# Design review: a nanobody against an AraC-type domain

The target is an AraC-type arabinose-binding/dimerisation domain-containing protein from the Microgenomates group.

Target sequence: MKYKYSAKEAKKINKHGIDLTVYPTNIKSANVVYVSLEKGHFQEFLDKKSWYIYYIIEGKGTFFLNGEKVEVQPTDILAIPPKTRIHYFGKMKMVLTTTPAFNPKNEEHIRFINESEASSK

Starting nanobody, numbered sequentially along the chain: EVQLVESGGGLVQAGGFLRLSCELRGSSFSTDNVAWFRQAPGKEREFVAGMFGSASYAEFVKGRFTISRDNAKSTVYLQMSSLKPEDTAIYFCARADEGYWMYFPENYKYWGRGTQVTVSS

Structure prediction before any mutation:
Amino acid sequence: MKYKYSAKEAKKINKHGIDLTVYPTNIKSANVVYVSLEKGHFQEFLDKKSWYIYYIIEGKGTFFLNGEKVEVQPTDILAIPPKTRIHYFGKMKMVLTTTPAFNPKNEEHIRFINESEASSK
Amino acid sequence: EVQLVESGGGLVQAGGFLRLSCELRGSSFSTDNVAWFRQAPGKEREFVAGMFGSASYAEFVKGRFTISRDNAKSTVYLQMSSLKPEDTAIYFCARADEGYWMYFPENYKYWGRGTQVTVSS
Repeated sequence: MKYKYSAKEAKKINKHGIDLTVYPTNIKSANVVYVSLEKGHFQEFLDKKSWYIYYIIEGKGTFFLNGEKVEVQPTDILAIPPKTRIHYFGKMKMVLTTTPAFNPKNEEHIRFINESEASSK
Repeated sequence: EVQLVESGGGLVQAGGFLRLSCELRGSSFSTDNVAWFRQAPGKEREFVAGMFGSASYAEFVKGRFTISRDNAKSTVYLQMSSLKPEDTAIYFCARADEGYWMYFPENYKYWGRGTQVTVSS
């Protein structure tokens, strides 16, 4: 039974301004990714089936959840149910857990976010 | 029984462009869960871009490559621009049953034979 996945096994993906570190755990009930960003996630999206649970490790930022502004700081958790529109700004490091595990077929694109919005928000 | 047939590779000068095609042949099927991987000599296959509801890209190709599809032709395309010698590789298209773990070659059941892309300096 393999329990440990090291950073050497992970894949680094840049997606709409955020950097994701994805580990090959192959667990369909949940996925855990490391998220790092300097300015924002420049796509508003929703997931039709998965909860998005963000634990804030470092930095600070602002999430917009169905348009509601939510400020976050280290040690905060956001527990975001399915079908919630999400975008966010800030310089942050986070752990994202999706349950069930992220499947891109369940992700819906809402709109692109202009980077100037991060400066005014 | 999905057969994937790549075409459009070739020799091109640095800064040039190519359009790769991946035709899905067999009985009725969709272009969902199709991704492009590449393999340089002595290296492992690495994710380039994938179509899982929406497009996803590896960090190293963001801004230079565009994945698209034409469902009427059962074809997925990779438009490559600003090509660099480091992009020299065999490019494979691959299809998975599910969208989980899209960045990992082990997730994909169906593979084309590949098309060579060579970028000269």

Every structure and outcome here is a computed prediction, and none is a measurement.

## 1. p.Phe52Leu and p.Glu98Pro

The binder's Phe52 in CDR2 becomes a smaller leucine, and Glu98 in CDR3 becomes a rigid proline. Neither has assignable contacts, because the starting design cannot be placed reliably on the target. Relative to this parent, the pair makes the nanobody a poorer predicted binder. The variant also lacks a reliable placement, so contacts cannot explain the decline, and both substitutions are dropped.

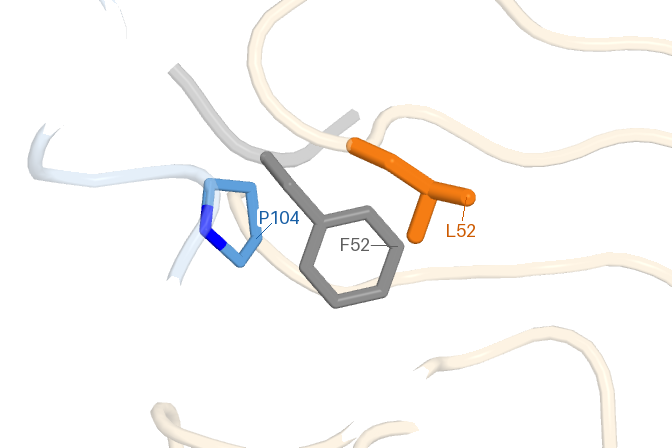
The p.Phe52Leu site near target Pro104, with the old side chain in gray, the new one in orange and the target in blue. Throughout, dashed lines are the polar contacts of just the one model drawn; the description keeps to bonds found in a majority of the models.

## 2. p.Glu98Asp

Binder Glu98, still without a defined partner, is shortened by one methylene and keeps its charge. The model says this strengthens the interface with the target. The nanobody now settles into a definite pose, with Asp98 forming a salt bridge to target Lys28. The shorter side chain may present its carboxylate to the lysine with less conformational freedom. This variant becomes the parent.

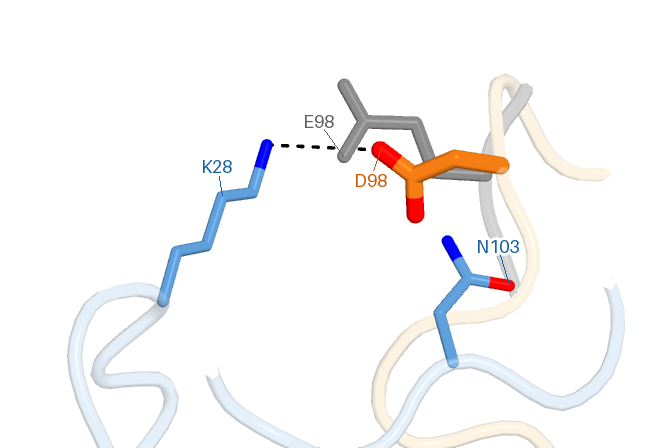
The p.Glu98Asp site with target Lys28 and Asn103.

## 3. p.Thr31Lys

Binder Thr31 in CDR1, which makes no lasting contact with the target, becomes a long, positively charged lysine. The variant is predicted to bind the target about as well as the parent. Lys31 finds no steady partner either, which probably explains the indifference. The parent keeps Thr31.

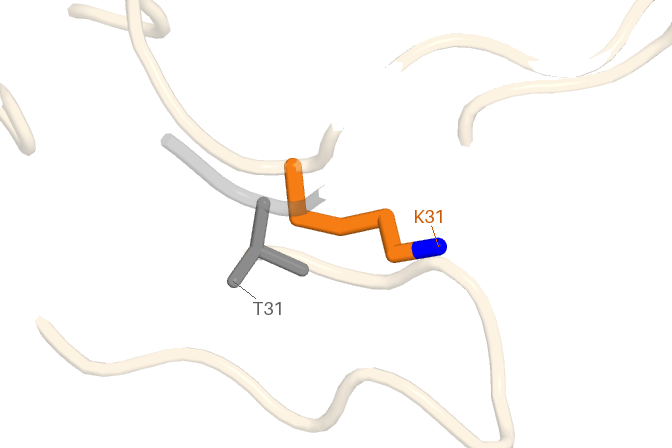
The p.Thr31Lys site, with no target residue near enough to be drawn.

## 4. p.Phe104Lys

Lysine replaces binder Phe104, a CDR3 ring that rests against target Lys11, Val22 and Pro24. Relative to the parent, this makes the nanobody a far poorer predicted binder, and its pose becomes uncertain. The valine, the proline and the aliphatic stem of Lys11 offer a largely nonpolar surface. A lysine likely covers it poorly while bringing like charges together. Phe104 stays.

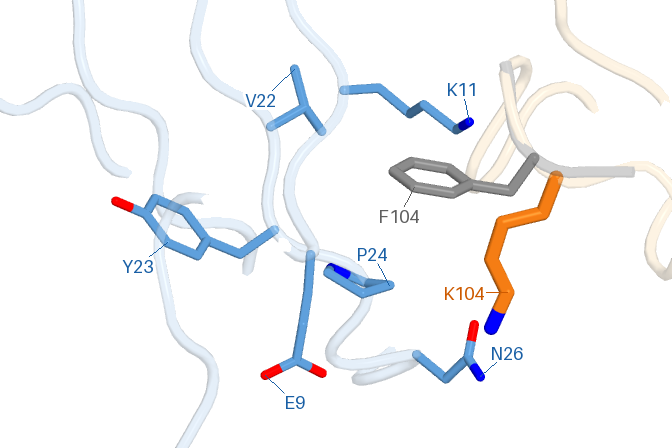
The p.Phe104Lys site among target residues including Lys11, Val22, Tyr23 and Pro24.

## 5. p.Tyr100Gln and p.Asn107Asp

Both substitutions fall in CDR3. Binder Tyr100 lies against target Lys28, Ala101, Phe102 and Asn103, while binder Asn107 only grazes target Asn26. The model says the pair weakens the interface, leaving no dependable pose. Loss of the well-packed tyrosine ring is a plausible cause, but its effect cannot be separated from that of the new charge at position 107. Neither is kept.

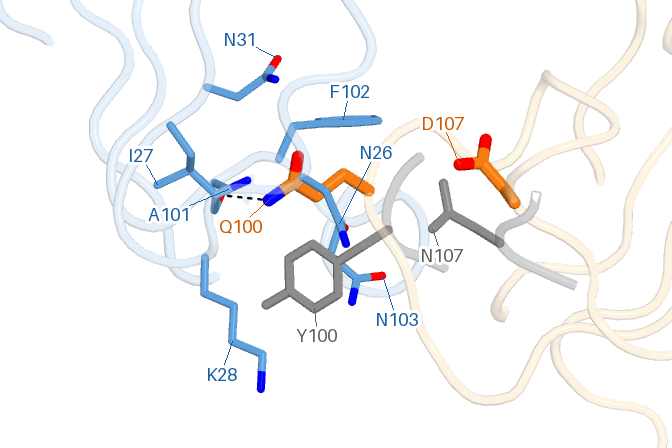
The p.Tyr100Gln and p.Asn107Asp sites with target residues including Asn26, Lys28, Ala101, Phe102 and Asn103.

## 6. p.Phe52Leu and p.Tyr103Phe

Binder Phe52, which touches target Pro104, becomes leucine, and CDR3 Tyr103, which touches target Ile13, loses its hydroxyl. The variant is predicted to bind the target worse.

Leu52 still meets Pro104, and Phe103 reaches target Val22 as well as Ile13, but the pose shifts. Binder Phe47 gains contact with Ile13, and Ser54 hydrogen-bonds to target His16 and Glu107. Meanwhile, binder Asp32 and Asn33 lose their polar links to target Lys105, and Glu59 leaves target Asn14. The trade appears unfavorable, although neither substitution can be blamed alone. The parent is unchanged.

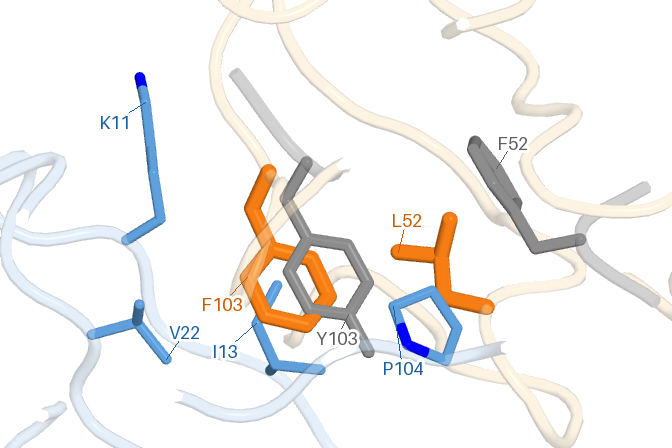
The p.Tyr103Phe and p.Phe52Leu sites with target Lys11, Ile13, Val22 and Pro104.

## 7. p.Phe52Tyr

Binder Phe52 gains a hydroxyl on the ring that meets target Pro104. Relative to the parent, the result is an equivalent binder in the prediction. Tyr52 touches both Pro104 and Lys105 of the target, but that lysine loses its salt bridge with binder Asp32 and its hydrogen bond with Asn33. The gain and losses may roughly cancel. Phe52 is retained.

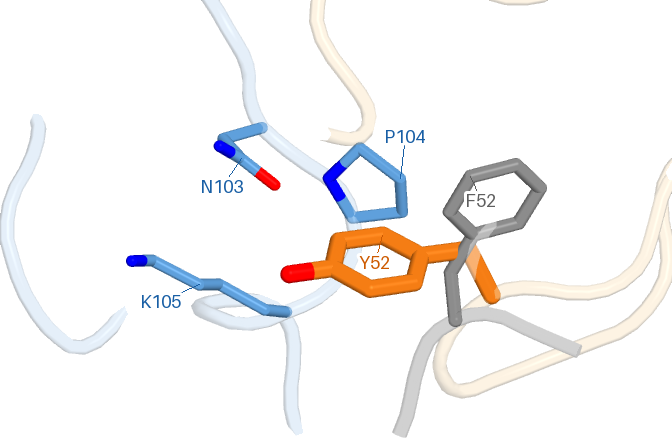
The p.Phe52Tyr site beside target Asn103, Pro104 and Lys105.

## 8. p.Tyr100Ile

Isoleucine replaces binder Tyr100, whose ring sits against target Lys28 and the loop from Ala101 to Asn103. The model says this greatly weakens the interface, and the binder no longer docks convincingly. Hydrophobicity alone thus seems insufficient here: a short, branched side chain probably cannot span the surface that a flat aromatic ring covers. Tyr100 stays.

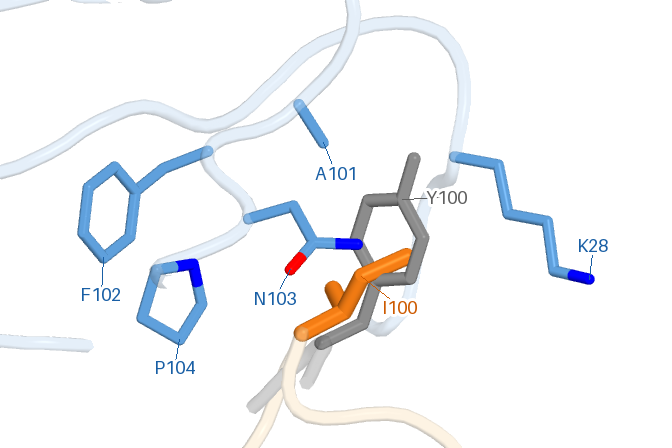
The p.Tyr100Ile site with target Lys28 and Ala101 through Pro104.

## 9. p.Thr31Lys and p.Glu59Leu

Lysine again replaces the unengaged binder Thr31, and leucine replaces CDR2 Glu59, which leans on target Asn14. The variant is predicted to bind the target better.

Leu59 nestles against target Lys12, and their backbones hydrogen-bond. Binder Tyr57 makes a similar backbone bond with target Asn14, while binder Phe47 and Lys62 meet target Ile13 and Asn14, respectively. The links from binder Asp32 and Asn33 to target Lys105 disappear, as does the Asp98 salt bridge. Because p.Thr31Lys alone changes little, leucine is the likelier cause, perhaps by letting CDR2 pair with the edge of the target strand. Both substitutions pass into the new parent.

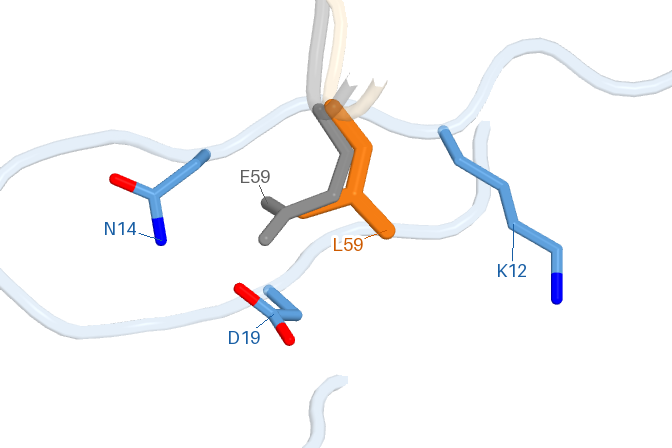
The p.Glu59Leu site with target Lys12, Asn14 and Asp19, with the earlier binder laid onto the variant's pose.

## 10. p.Tyr103His

Binder Tyr103, which now lies across target Lys11, Ile13 and Val22, becomes histidine. Relative to the parent, this makes the nanobody a poorer predicted binder. His103 keeps Lys11 and Ile13 but no longer reaches Val22, suggesting that a smaller, more polar ring covers this patch less well. The substitution is dropped.

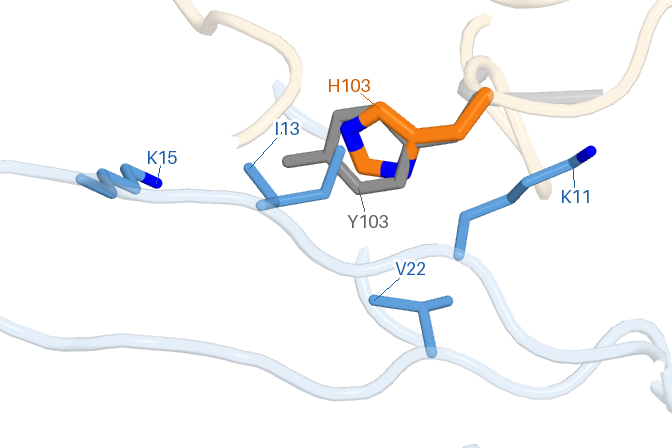
The p.Tyr103His site with target Lys11, Ile13, Lys15 and Val22.

## 11. p.Tyr103Phe and p.Glu106Asp

Binder Tyr103, on target Lys11, Ile13 and Val22, loses its hydroxyl, and CDR3 Glu106, which has no stable target partner, is shortened. The model says these substitutions weaken the interface. Phe103 touches the same residues as the tyrosine, and the only contact lost is between binder Lys62 and target Asn14. That offers little explanation and does not apportion the effect. Neither is carried forward.

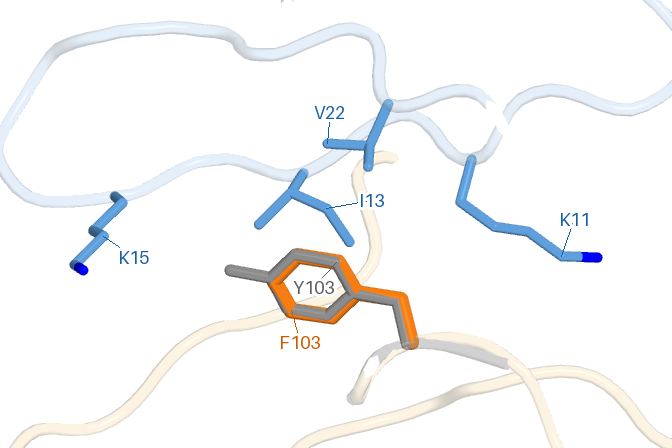
The p.Tyr103Phe site facing target Lys11, Ile13, Lys15 and Val22.

## 12. p.Phe104Tyr

A hydroxyl is added to binder Phe104, which in this parent contacts target Lys11, Val22, Tyr23 and Pro24. The variant is predicted to bind the target far worse.

Tyr104 hydrogen-bonds to the backbone of target Glu9 and Val22 and still rests on Lys11 and Pro24, but gives up packing against Val22 and Tyr23. Binder Lys62 also leaves target Asn14, and binder Met102 leaves target Phe102. Accommodating the hydroxyl probably displaces the ring, at a cost the new hydrogen bonds do not repay. Phe104 stays.

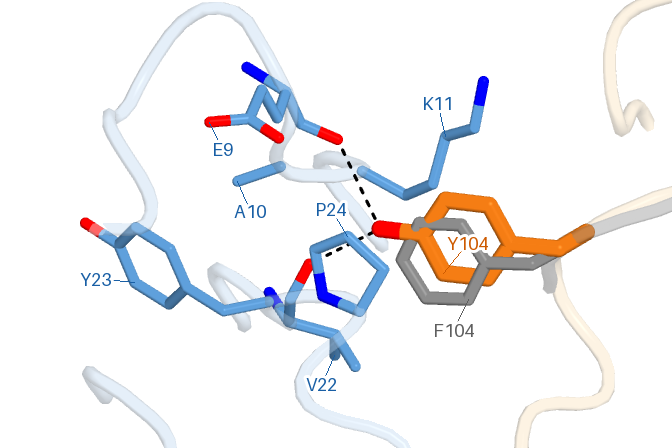
The p.Phe104Tyr site with target Glu9 through Lys11 and Val22 through Pro24.

## 13. p.Tyr100Trp and p.Met102Phe

Two CDR3 residues grow bulkier: Tyr100, which contacts target Lys28 and Ala101 through Asn103, and Met102, which contacts target Phe102 and Pro104. Relative to the parent, the pair yields a poorer binder in the model. Trp100 keeps the tyrosine's partners, whereas the binder's new Phe102 holds Pro104 but loses the target's Phe102. A rigid ring may fit less readily than flexible methionine, though the larger tryptophan could also contribute. Both are dropped.

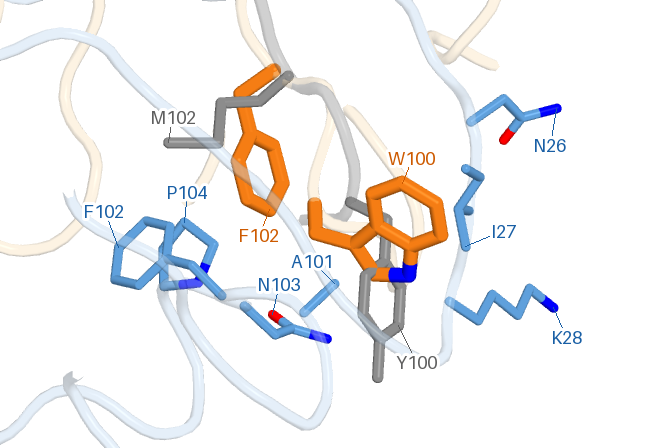
The p.Tyr100Trp and p.Met102Phe sites with target Asn26 through Lys28 and Ala101 through Pro104.

## 14. p.Tyr103Phe

This time the only change is removal of the hydroxyl from binder Tyr103, over target Lys11, Ile13 and Val22. The model says this weakens the interface. The ring keeps its partners, while binder Lys62 again loses target Asn14. This substitution could therefore account for the decline in variant 11 without p.Glu106Asp. The hydroxyl appears to matter, although no hydrogen bond to the target shows why. Tyr103 is retained.

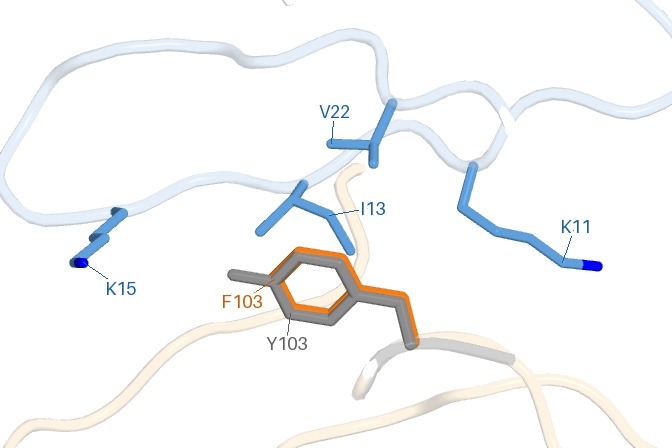
The p.Tyr103Phe site alongside target Lys11, Ile13, Lys15 and Val22.

## 15. p.Gly53Ser

Binder Gly53 in CDR2, which has no persistent target contact, acquires a small polar side chain. The variant is predicted to bind the target better. Ser53 sits against target Glu107 and hydrogen-bonds to it. A hydroxyl suits a carboxylate partner, and serine is probably small enough to add this interaction without crowding its neighbors. This variant becomes the parent.

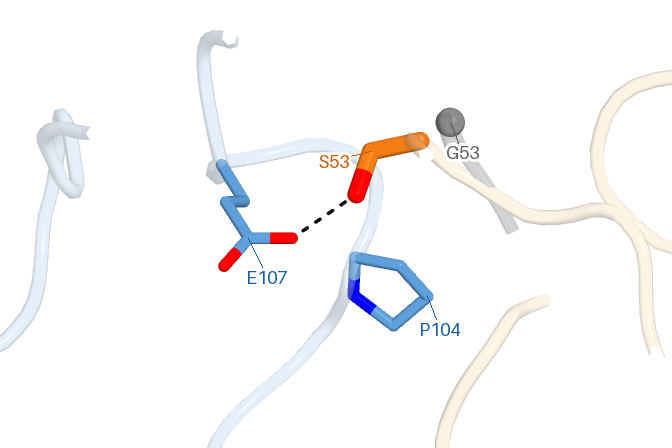
The p.Gly53Ser site with target Pro104 and Glu107.

## 16. p.Ser56Trp and p.Trp101His

CDR2 Ser56, which only brushes target Ile13, Asn14 and Lys15, becomes tryptophan. CDR3 Trp101, which spreads over target Val22, Thr25, Asn26, Ile27 and Asn31, becomes histidine. Relative to the parent, the pair makes the nanobody a far poorer predicted binder.

Trp56 reaches target Lys15 and Phe102. His101 retains only Asn26 and Ile27, with a hydrogen bond to the Ile27 backbone. The Asp98 salt bridge returns, but binder Ser53 loses target Glu107 and Ser54 loses its bond to target His16. Reduced coverage at 101 and new bulk in CDR2 are both plausible causes. Neither substitution is kept.

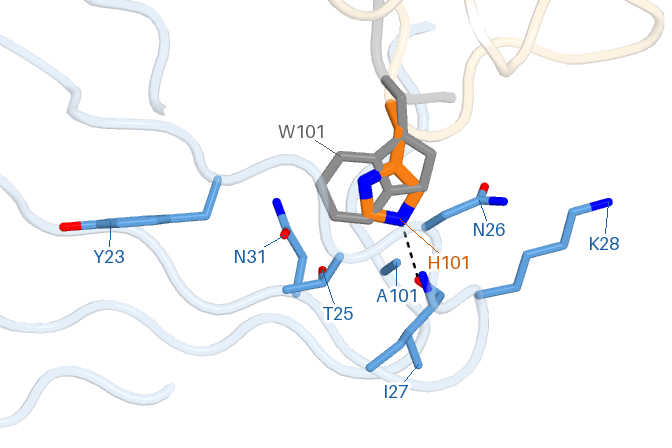
The p.Trp101His site with target residues including Thr25, Asn26, Ile27 and Asn31.

## 17. p.Asn33Val and p.Pro105Ala

Valine replaces CDR1 Asn33, which is in marginal contact with target Pro104, and alanine replaces CDR3 Pro105, which has no steady partner. The model says the pair strengthens the interface.

Val33 and binder Phe52 now press against target Lys105, and the backbone of binder Lys31 hydrogen-bonds to it. Binder Asp98 regains its salt bridge to target Lys28, although Ser53 loses target Glu107 and Ser54 loses its bond to target His16. Valine may suit the aliphatic stem of Lys105, while Ala105, still unengaged, could act by relaxing CDR3. Their contributions are not separated, and both enter the parent.

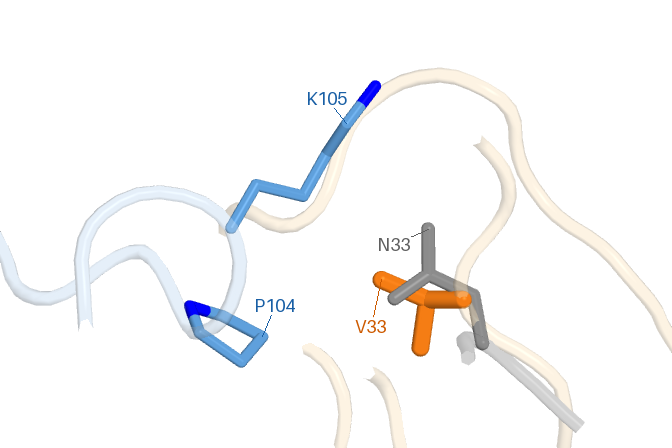
The p.Asn33Val site with target Pro104 and Lys105.

## 18. p.Tyr57Ser and p.Tyr103Ser

Serine replaces both binder Tyr57, whose backbone pairs with that of target Asn14, and binder Tyr103, which covers target Lys11, Ile13 and Val22. The variant is predicted to bind the target far worse, and it has no trustworthy placement. Losing the ring at 103 likely hurts, given that position's sensitivity to milder changes, but Tyr57 may also help support CDR2. The parent stands.

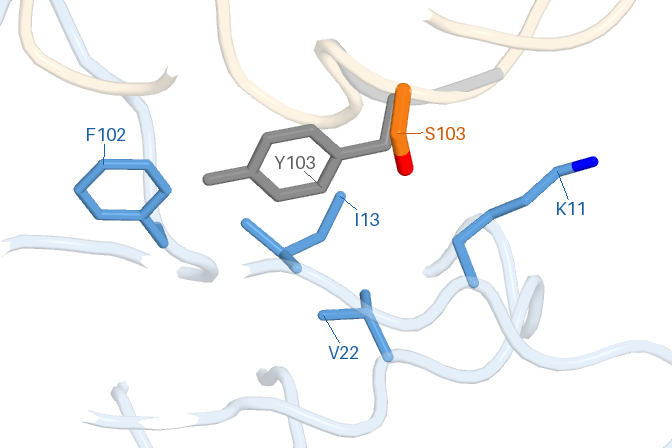
The p.Tyr103Ser site with target Lys11, Ile13, Val22 and Phe102, with the variant laid onto the parent's pose.

## The resulting design

The best design is variant 17, which carries p.Thr31Lys, p.Asn33Val, p.Gly53Ser, p.Glu59Leu, p.Glu98Asp and p.Pro105Ala. It is predicted to bind far better than the starting nanobody, and its interface is modelled with confidence.

Final sequence: EVQLVESGGGLVQAGGFLRLSCELRGSSFSKDVVAWFRQAPGKEREFVAGMFSSASYALFVKGRFTISRDNAKSTVYLQMSSLKPEDTAIYFCARADDGYWMYFAENYKYWGRGTQVTVSS

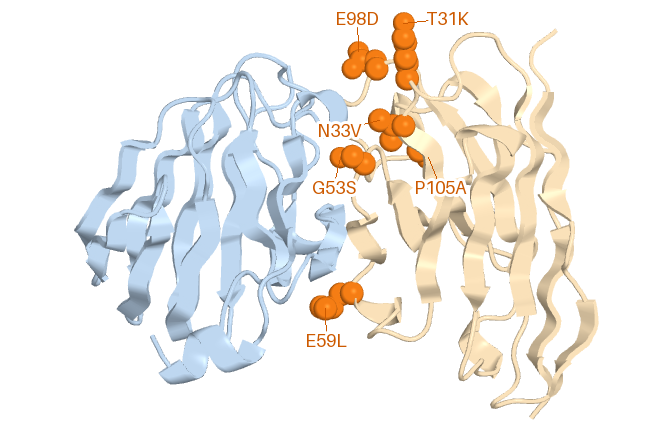
The whole final complex, with the target in pale blue, the binder in pale orange and side chains that differ from the start as orange spheres.

## What this target wants from a binder

The predictions favor an aromatic CDR3 core. Binder Tyr100 lies against target Lys28, Ala101 and Asn103, and Trp101 covers target Val22, Thr25 through Ile27, and Asn31. Binder Tyr103 and Phe104 share the patch formed by target Lys11, Ile13 and Val22 through Pro24. Alongside these rings, binder Met102 meets target Pro104, and aspartate is preferred to glutamate at binder position 98, opposite target Lys28.

Around that core, the models favor backbone pairing from binder Tyr57 and Leu59 to target Asn14 and Lys12, with framework Phe47 on target Ile13. Nonpolar Val33 and Phe52 on the binder meet target Lys105. Small hydroxyl side chains in CDR2 suit target Glu107, whose partner in the final design is Ser54 rather than Ser53.

The predictions argue against removing or shrinking the CDR3 rings, and even conservative exchanges are costly: position 103 favors keeping its hydroxyl, while position 104 favors a plain phenyl ring over either tyrosine or lysine. Extra bulk at binder positions 56, 100 and 102 is also suspect, although it is tested only in paired substitutions.